Student: What surface does this nanobody cover on its target, a pyridoxamine 5'-phosphate oxidase family protein from Streptosporangiaceae?

The target sequence: MMELSDLEGLRLVSVTAALFTHRSDAPELLHVWLRLETTTVVVRDTADWALRITPDEPEESYAMEELGSRVDIVPAPAEVPFVRHVGERLVRVTKGFDAEDPARWVEAEFVFETGRVIAEAFGGDLRLSRGPG

The starting nanobody: EVQLVESGGGLVQTGGSLRLSCTASGSISSFAVIGWYRQVPGTQYELVAGILSNGGINYEDSVKGRFTISRDNAKNTLYLQMNSLKPEDTGMYYCAGWDKFAQSTSWGQGTQVTVSS

Structure prediction before any mutation:
């Protein structure tokens, strides 16, 4: 069973994204995989609006031709906040819980050597942002 | 798996209006995209209008200005208001979407729209 503290001290090697595209619209981020020195984890949200971080490997790209949609599995675009921390060690990972449902894990703060990334499950979406400081 | 059920089709004269509804058995916010597709027998499905989870909306060119897609997340319902209907709008209309959590496509059974001269 993996604990988030098991990731601490590991170097971030690469970031892979699952991007959803419908017709000619801009791609929408679904989730990301963080490849660390000894393990790979997926960072994703769930249908019950919780955050999940578990061991997992990137899948293959696929299309839903009848809808004009596809999911591309690609190296994460530079806009994904984790990308700037490739090569850095993960110093600390902490969980954040919903204020109205304290058992529901909704946030993780990833502290890297040069900055922080916040992952949030919010309203059916995964949100990634740079943290303060 | 979220199921989709359409209603509101029927027979209408050219220039008339119809409002289609699509009710989901679960949260409509699970769909990365949900929309209306139509088919005339013997043809491919054509996207009529779609709405993305971020609120982005697409219309097929021939319906722009005449059709309006909308959703009510509290009621888990998707709507298509169809105005100024033309005979070429005749077809079977399907509500369909891709559930990003189940990673599966859902299709309704369809509702017939027939526009007479």
């Amino acid at each position: 069973m993996m604990e988030l503290s098991d990731l601490e001290g590991l170097r971030l090697v690469s970031v892979t994204a699952a991007l959803f595209t419908h017709r000619s619209d801009a791609p929408e981020l679904l989730h990301v995989w963080l490849r660390l020195e000894t393990t790979t984890v997926v960072v994703r949200d769930t249908a019950d609006w919780a955050l999940r971080i578990t061991p997992d490997e990137p899948e293959e790209s696929y299309a839903m031709e009848e809808l004009g949609s596809r999911v591309d599995i690609v190296p994460a675009p530079a806009e994904v906040p984790f990308v700037r921390h490739v090569g850095e060690r993960l110093v600390r990972v902490t969980k954040g819980f919903d204020a109205e449902d304290p058992a529901r894990w909704v946030e993780a703060e990833f502290v890297f050597e040069t900055g922080r990334v916040i992952a949030e499950a919010f309203g059916g979406d995964l949100r990634l942002s740079r943290g303060p400081g | 798996e979220v199921q989709l059920v359409e209603s509101g089709g029927g027979l209408v004269q050219t220039g008339g209006s119809l409002r289609l509804s699509c009710t989901a058995s679960g949260s409509i916010s699970s769909f990365a995209v949900i929309g209306w597709y139509r088919q005339v027998p013997g043809t491919q499905y054509e996207l009529v209008a779609g709405i993305l989870s971020n609120g982005g909306i697409n219309y097929e060119d021939s319906v722009k200005g005449r059709f309006t897609i909308s959703r009510d997340n509290a009621k888990n319902t998707l709507y298509l208001q169809m105005n100024s209907l033309k005979p070429e709008d005749t077809g079977m209309y399907y509500c369909a979407g891709w559930d990003k959590f189940a990673q599966s496509t859902s299709w309704g059974q369809g509702t017939q729209v027939t526009v007479s001269s």

Tutor: It covers strands bearing target Phe20, Leu30, Tyr62, Met64 and Val71, a helical stretch with Leu67, and charged residues including Arg23, Asp25, Glu28 and Asp125. Numbering runs sequentially along each chain, without an antibody scheme. All structures and outcomes here are computed, with nothing measured in a lab. Each step mutates the parent, the best design so far.

Student: Binder Lys100 touches target Leu30, hydrogen-bonds to Gly124's backbone and salt-bridges Asp125, while binder Thr105 touches target Leu67. Would Lys100Ala with Thr105Ile bind weaker than the parent, or stronger?

Tutor: Much weaker, the prediction says. No reliable pose emerges. Losing lysine's polar bonds may matter, but the mutations cannot be judged separately.

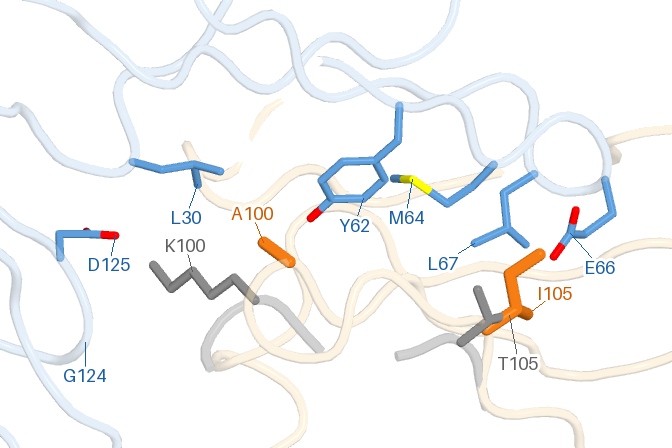
Lys100Ala and Thr105Ile are overlaid on the parent's pose near target Asp125 and Leu67, with old side chains gray, new ones orange and target residues blue. In every panel, a dashed line is a polar contact in that particular model; the description keeps to bonds found in a majority of the models.

Student: Binder Ala32 rests against target Phe20. Where does Ala32Ile belong: stronger binder, weaker binder, or no change?

Tutor: Weaker binder, as modelled. Isoleucine keeps Phe20 and reaches target Glu28, and binder Lys100 gains a salt bridge to target Asp45. Greasy bulk beside a carboxylate may outweigh those gains.

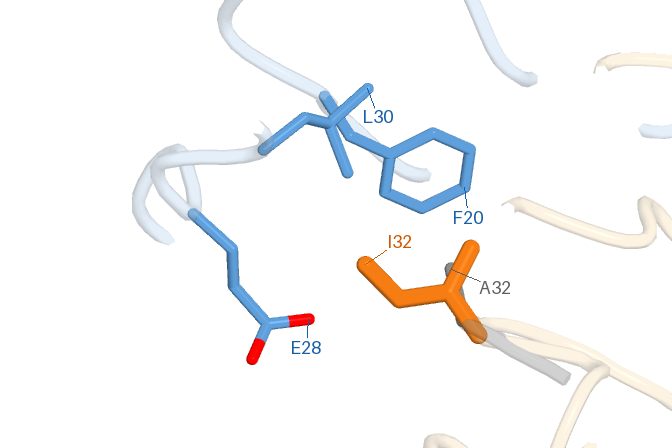
Ala32Ile is shown beside target Phe20, Glu28 and Leu30.

Student: Binder Leu52 lies against target His22 and Asp25. Leu52Phe: keep or toss?

Tutor: Toss; predicted binding worsens. The nanobody docks differently, with the ring on target Leu30, His31 and Val71, perhaps because it fits the original site poorly.

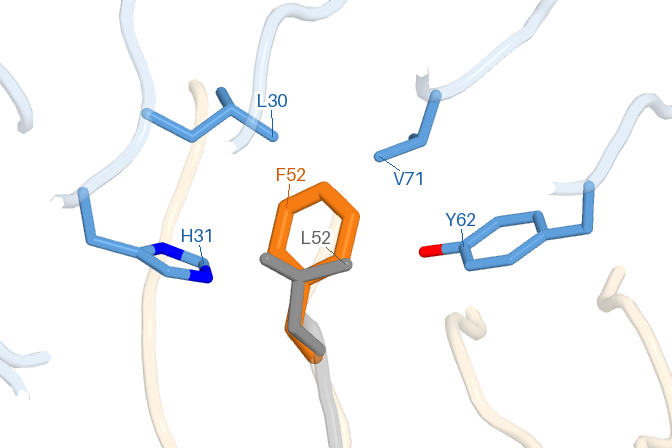
Leu52Phe appears near target Leu30, His31 and Val71, with the parent overlaid on the new pose.

Student: Binder Trp98 contacts target Phe20, Leu30, Tyr62, Met64 and Val71; binder Phe101 contacts target Asp45, Thr46, Ala47 and Gly124. Is Trp98Tyr with Phe101Ile affinity-enhancing, affinity-reducing, or neutral?

Tutor: Sharply affinity-reducing, by prediction. The binder has no dependable placement, possibly because both aromatic anchors change at once.

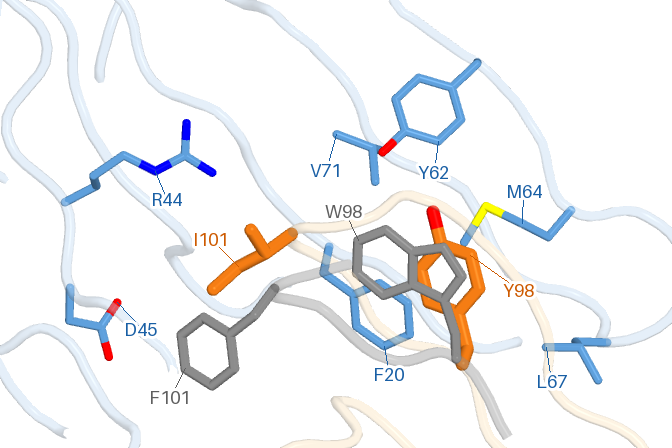
Trp98Tyr and Phe101Ile are overlaid on the parent's pose near target Phe20, Met64 and Asp45.

Student: Would Trp98Phe alone, on that same hydrophobic patch, bind weaker or stronger?

Tutor: Stronger, by prediction, and it becomes the parent. Phenylalanine keeps all of tryptophan's partners except Leu30. Binder Ser29 gains a hydrogen bond to target Trp49, and binder Thr105 reaches target Met64. The smaller ring may let the loops settle closer.

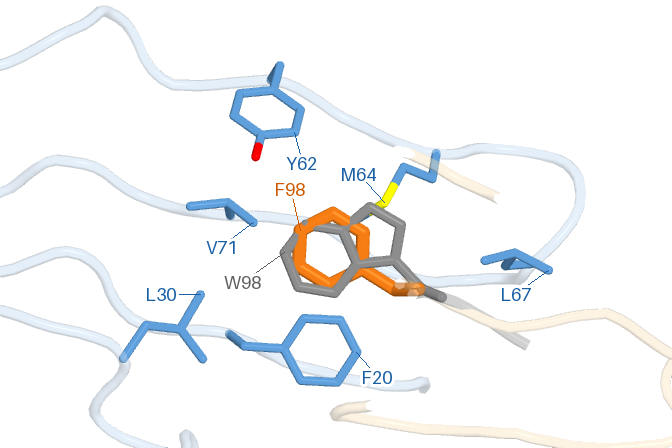
Trp98Phe is shown among target Phe20, Tyr62, Met64 and Val71.

Student: Ser29Ala with Phe98Pro changes both that Trp49 partner and the new ring. Stronger binder, weaker binder, or no change?

Tutor: A far weaker binder is expected, with no convincing pose. The pair removes a hydroxyl and an aromatic ring, and proline may also distort CDR3.

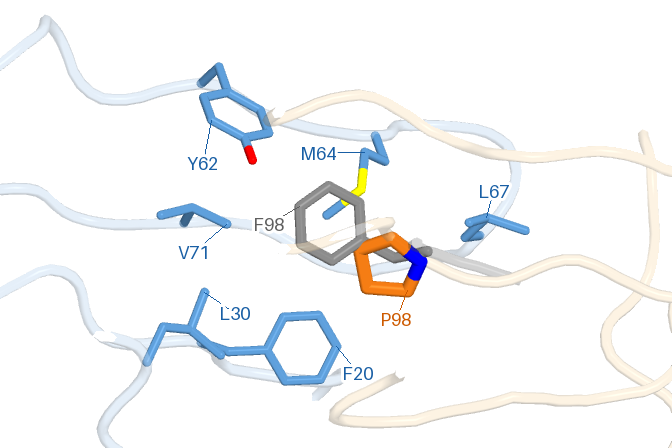
Phe98Pro is shown near target Phe20, Tyr62 and Met64.

Student: Binder Ser30 only grazes target Ala47, while binder Phe101 still covers target Asp45 through Ala47 and Gly124. Ser30Gly with Phe101Tyr: keep or toss?

Tutor: Toss; computed binding falls steeply. The docking is uncertain. Glycine might loosen CDR1, or the added hydroxyl might lack room.

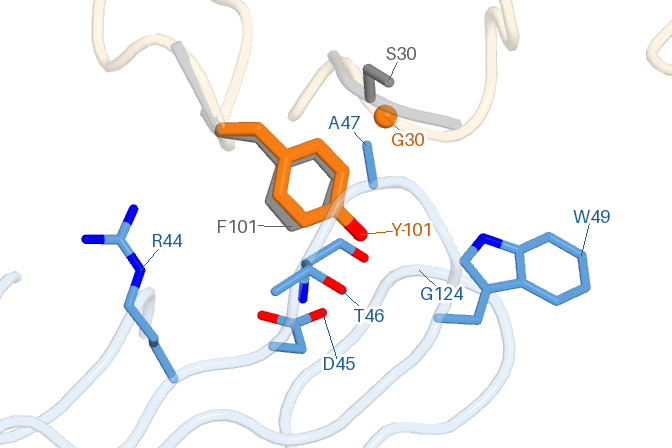
Ser30Gly and Phe101Tyr are overlaid on the parent's pose near target Asp45, Ala47 and Gly124.

Student: How would you categorise Ala32Ser, at the alanine touching target Phe20?

Tutor: As strongly affinity-reducing in the model. No trustworthy pose shows why, though a hydroxyl may be costly to bury in this parent.

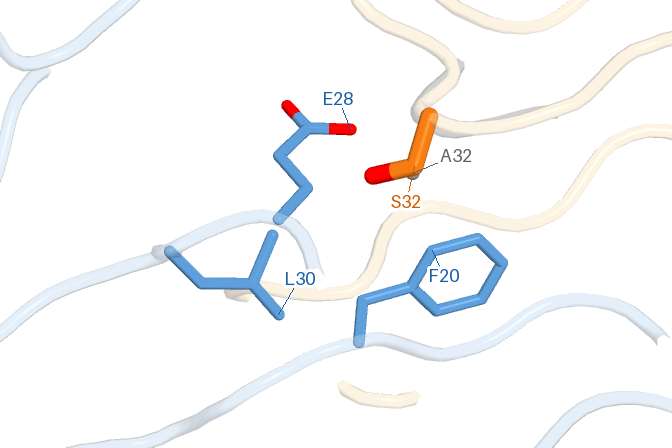
Ala32Ser is overlaid on the parent's pose beside target Phe20 and Glu28.

Student: In this parent, binder Lys100 salt-bridges target Glu28 as well as Asp125. Would Ala32Ser with Lys100Arg bind weaker or stronger?

Tutor: Far weaker, as computed, with the pose unresolved. Serine alone already does that, so we learn only that arginine does not rescue it.

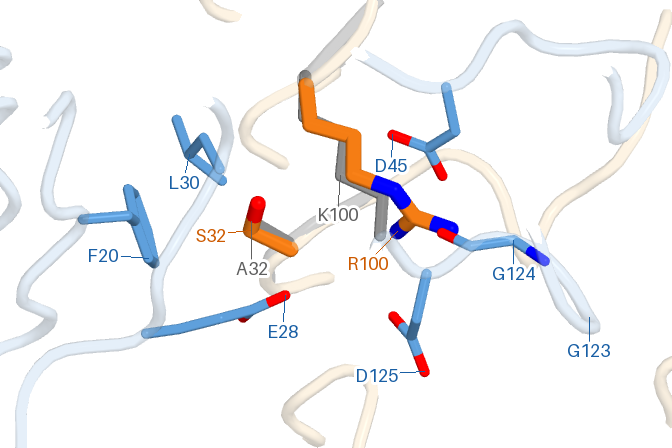
Ala32Ser and Lys100Arg are overlaid on the parent's pose near target Phe20, Glu28 and Asp125.

Student: Ser30Arg with Leu52Gly alters the light touch on target Ala47 and the packing against His22 and Asp25. Stronger, weaker, or unchanged?

Tutor: Much weaker is the prediction, without a credible docking. Lost leucine packing or arginine's bulk could be responsible.

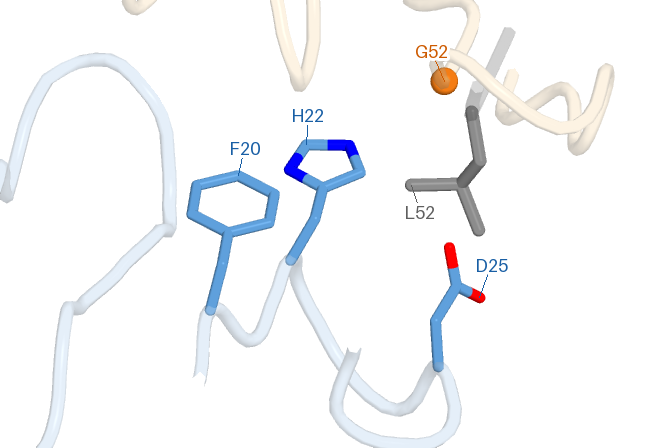
Leu52Gly is shown near target Phe20, His22 and Asp25.

Student: Binder Gly97 just brushes target Leu67. Gly97Pro: keep or toss?

Tutor: Toss; expected binding worsens greatly. No pose is convincing, and proline may force an unsuitable backbone shape next to binder Phe98.

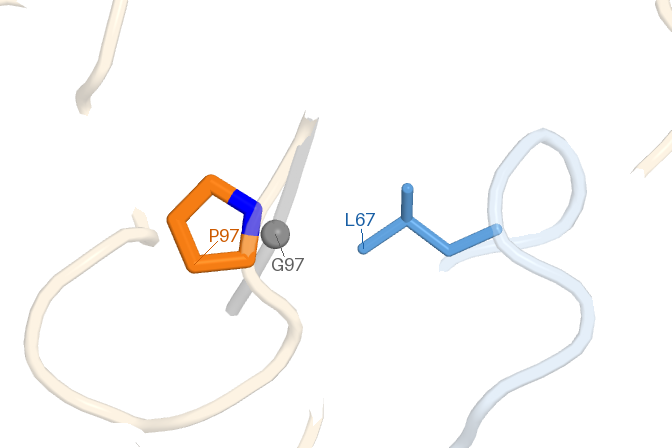
Gly97Pro is overlaid on the parent's pose beside target Leu67.

Student: And Gly97Trp, at that same spot: affinity-enhancing, reducing, or neutral?

Tutor: Heavily reducing, by prediction, and again without a reliable pose. Together these steps suggest the position needs glycine's smallness or flexibility.

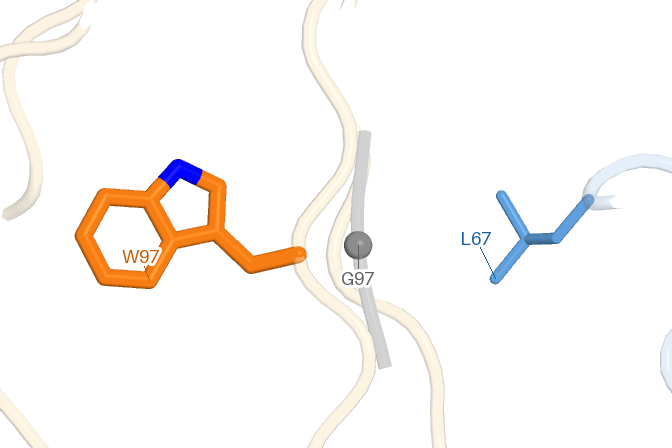
Gly97Trp is overlaid on the parent's pose beside target Leu67.

Student: Binder Asn58 hydrogen-bonds to target Asp25. Would Asn58Asp bind weaker or stronger?

Tutor: Stronger, as modelled, so it joins Trp98Phe in the parent. Aspartate loses that bond but lies against target Arg23 and forms a salt bridge, which may outweigh repulsion from nearby Asp25.

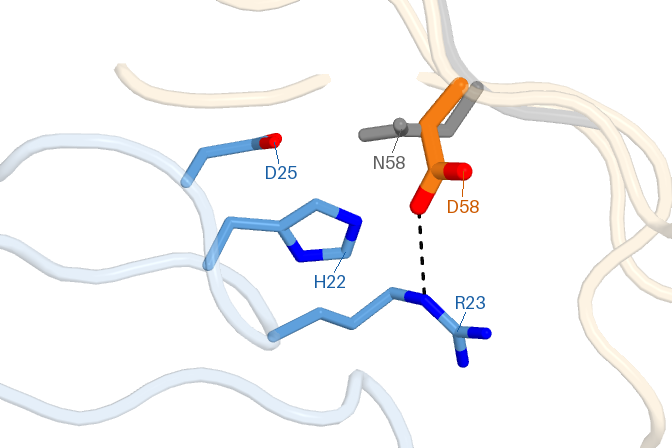
Asn58Asp is shown with target His22, Arg23 and Asp25.

Student: Binder Thr105 touches target Met64 and Leu67. Which bin takes Thr105Phe: stronger, weaker, or no change?

Tutor: Weaker, by a wide predicted margin. The ring keeps both partners and adds target Ser69, so the contacts do not explain the drop.

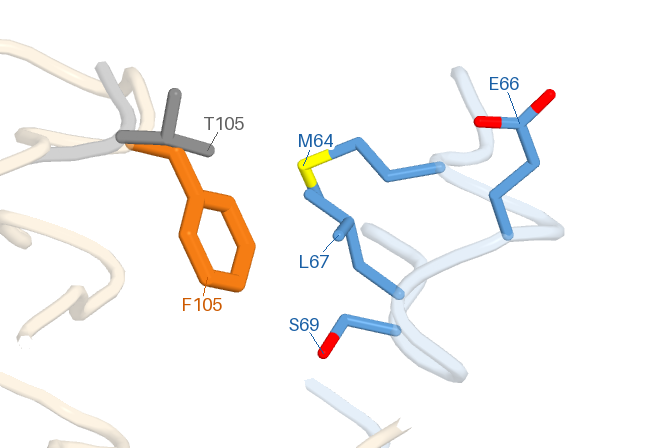
Thr105Phe is shown beside target Met64, Leu67 and Ser69.

Student: Binder Ala32 meets target Phe20, and binder Val33 meets Phe20 and His22. Ala32Ser with Val33Phe: keep or toss?

Tutor: Keep both; predicted binding improves. Those contacts persist, and serine hydrogen-bonds to target Glu28, although binder Leu52 leaves target His22 and binder Thr105 leaves target Leu67. Serine fares badly earlier, so its new surroundings may be what lets the hydroxyl find a partner. But Val33Phe is untested alone, and this parent also carries Asp58, so no single mutation gets the credit.

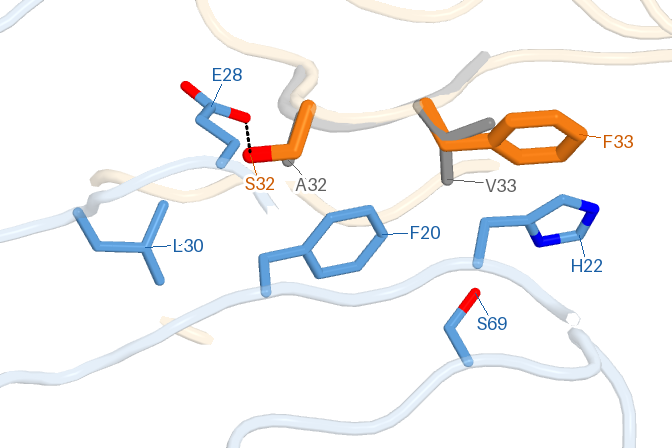
Ala32Ser and Val33Phe are shown with target Phe20, His22 and Glu28.

Student: Binder Phe98 now contacts target Phe20, Met64 and Val71. How would you categorise Phe98Tyr?

Tutor: About affinity-neutral in the model, so the parent stays. Tyrosine adds packing and a hydrogen bond with target Tyr62, which may only repay the cost of taking its hydroxyl out of water.

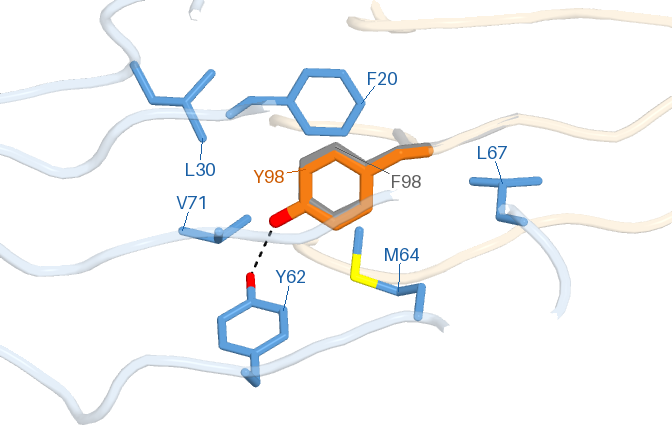
Phe98Tyr is shown among target Phe20, Tyr62, Met64 and Val71.

Student: Which design comes out best overall?

Tutor: The one carrying Ala32Ser, Val33Phe, Asn58Asp and Trp98Phe. It has a confidently modelled interface and is predicted to bind far better than the start.

Its sequence: EVQLVESGGGLVQTGGSLRLSCTASGSISSFSFIGWYRQVPGTQYELVAGILSNGGIDYEDSVKGRFTISRDNAKNTLYLQMNSLKPEDTGMYYCAGFDKFAQSTSWGQGTQVTVSS

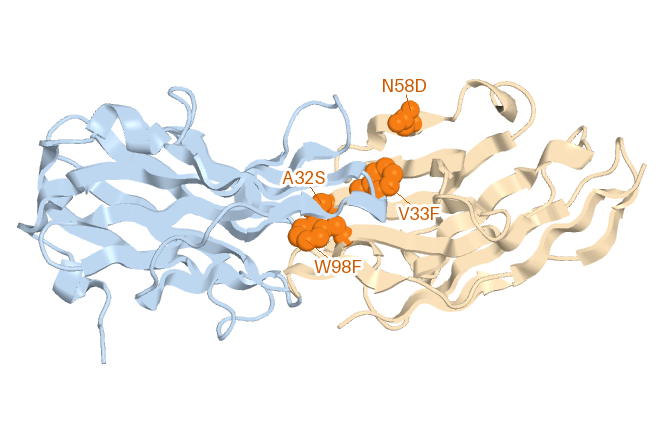
The whole final complex shows the target in pale blue, the binder in pale orange and the mutated side chains as orange spheres.

Student: So what does this target want from a binder?

Tutor: The predictions favor a single aromatic ring at binder position 98, against target Phe20, Met64 and Val71, and Ser32 together with Phe33 by target Phe20, His22 and Glu28. They also favor binder Asp58, though its salt bridge to target Arg23 is absent from the final model, leaving the reason uncertain.

They support retaining binder Lys100 between target Glu28 and Asp125, and binder Phe101 against target Asp45 through Ala47, although neither is mutated alone. Binder Tyr37, Tyr45 and Trp107 cover the target helix, and binder Ser53 bonds to target Glu28, but these go untested.

They disfavor proline or tryptophan at binder position 97, phenylalanine at 52 or 105, isoleucine at 32, and serine at 32 without its later companions. On this surface, extra contacts alone do not ensure better predicted binding.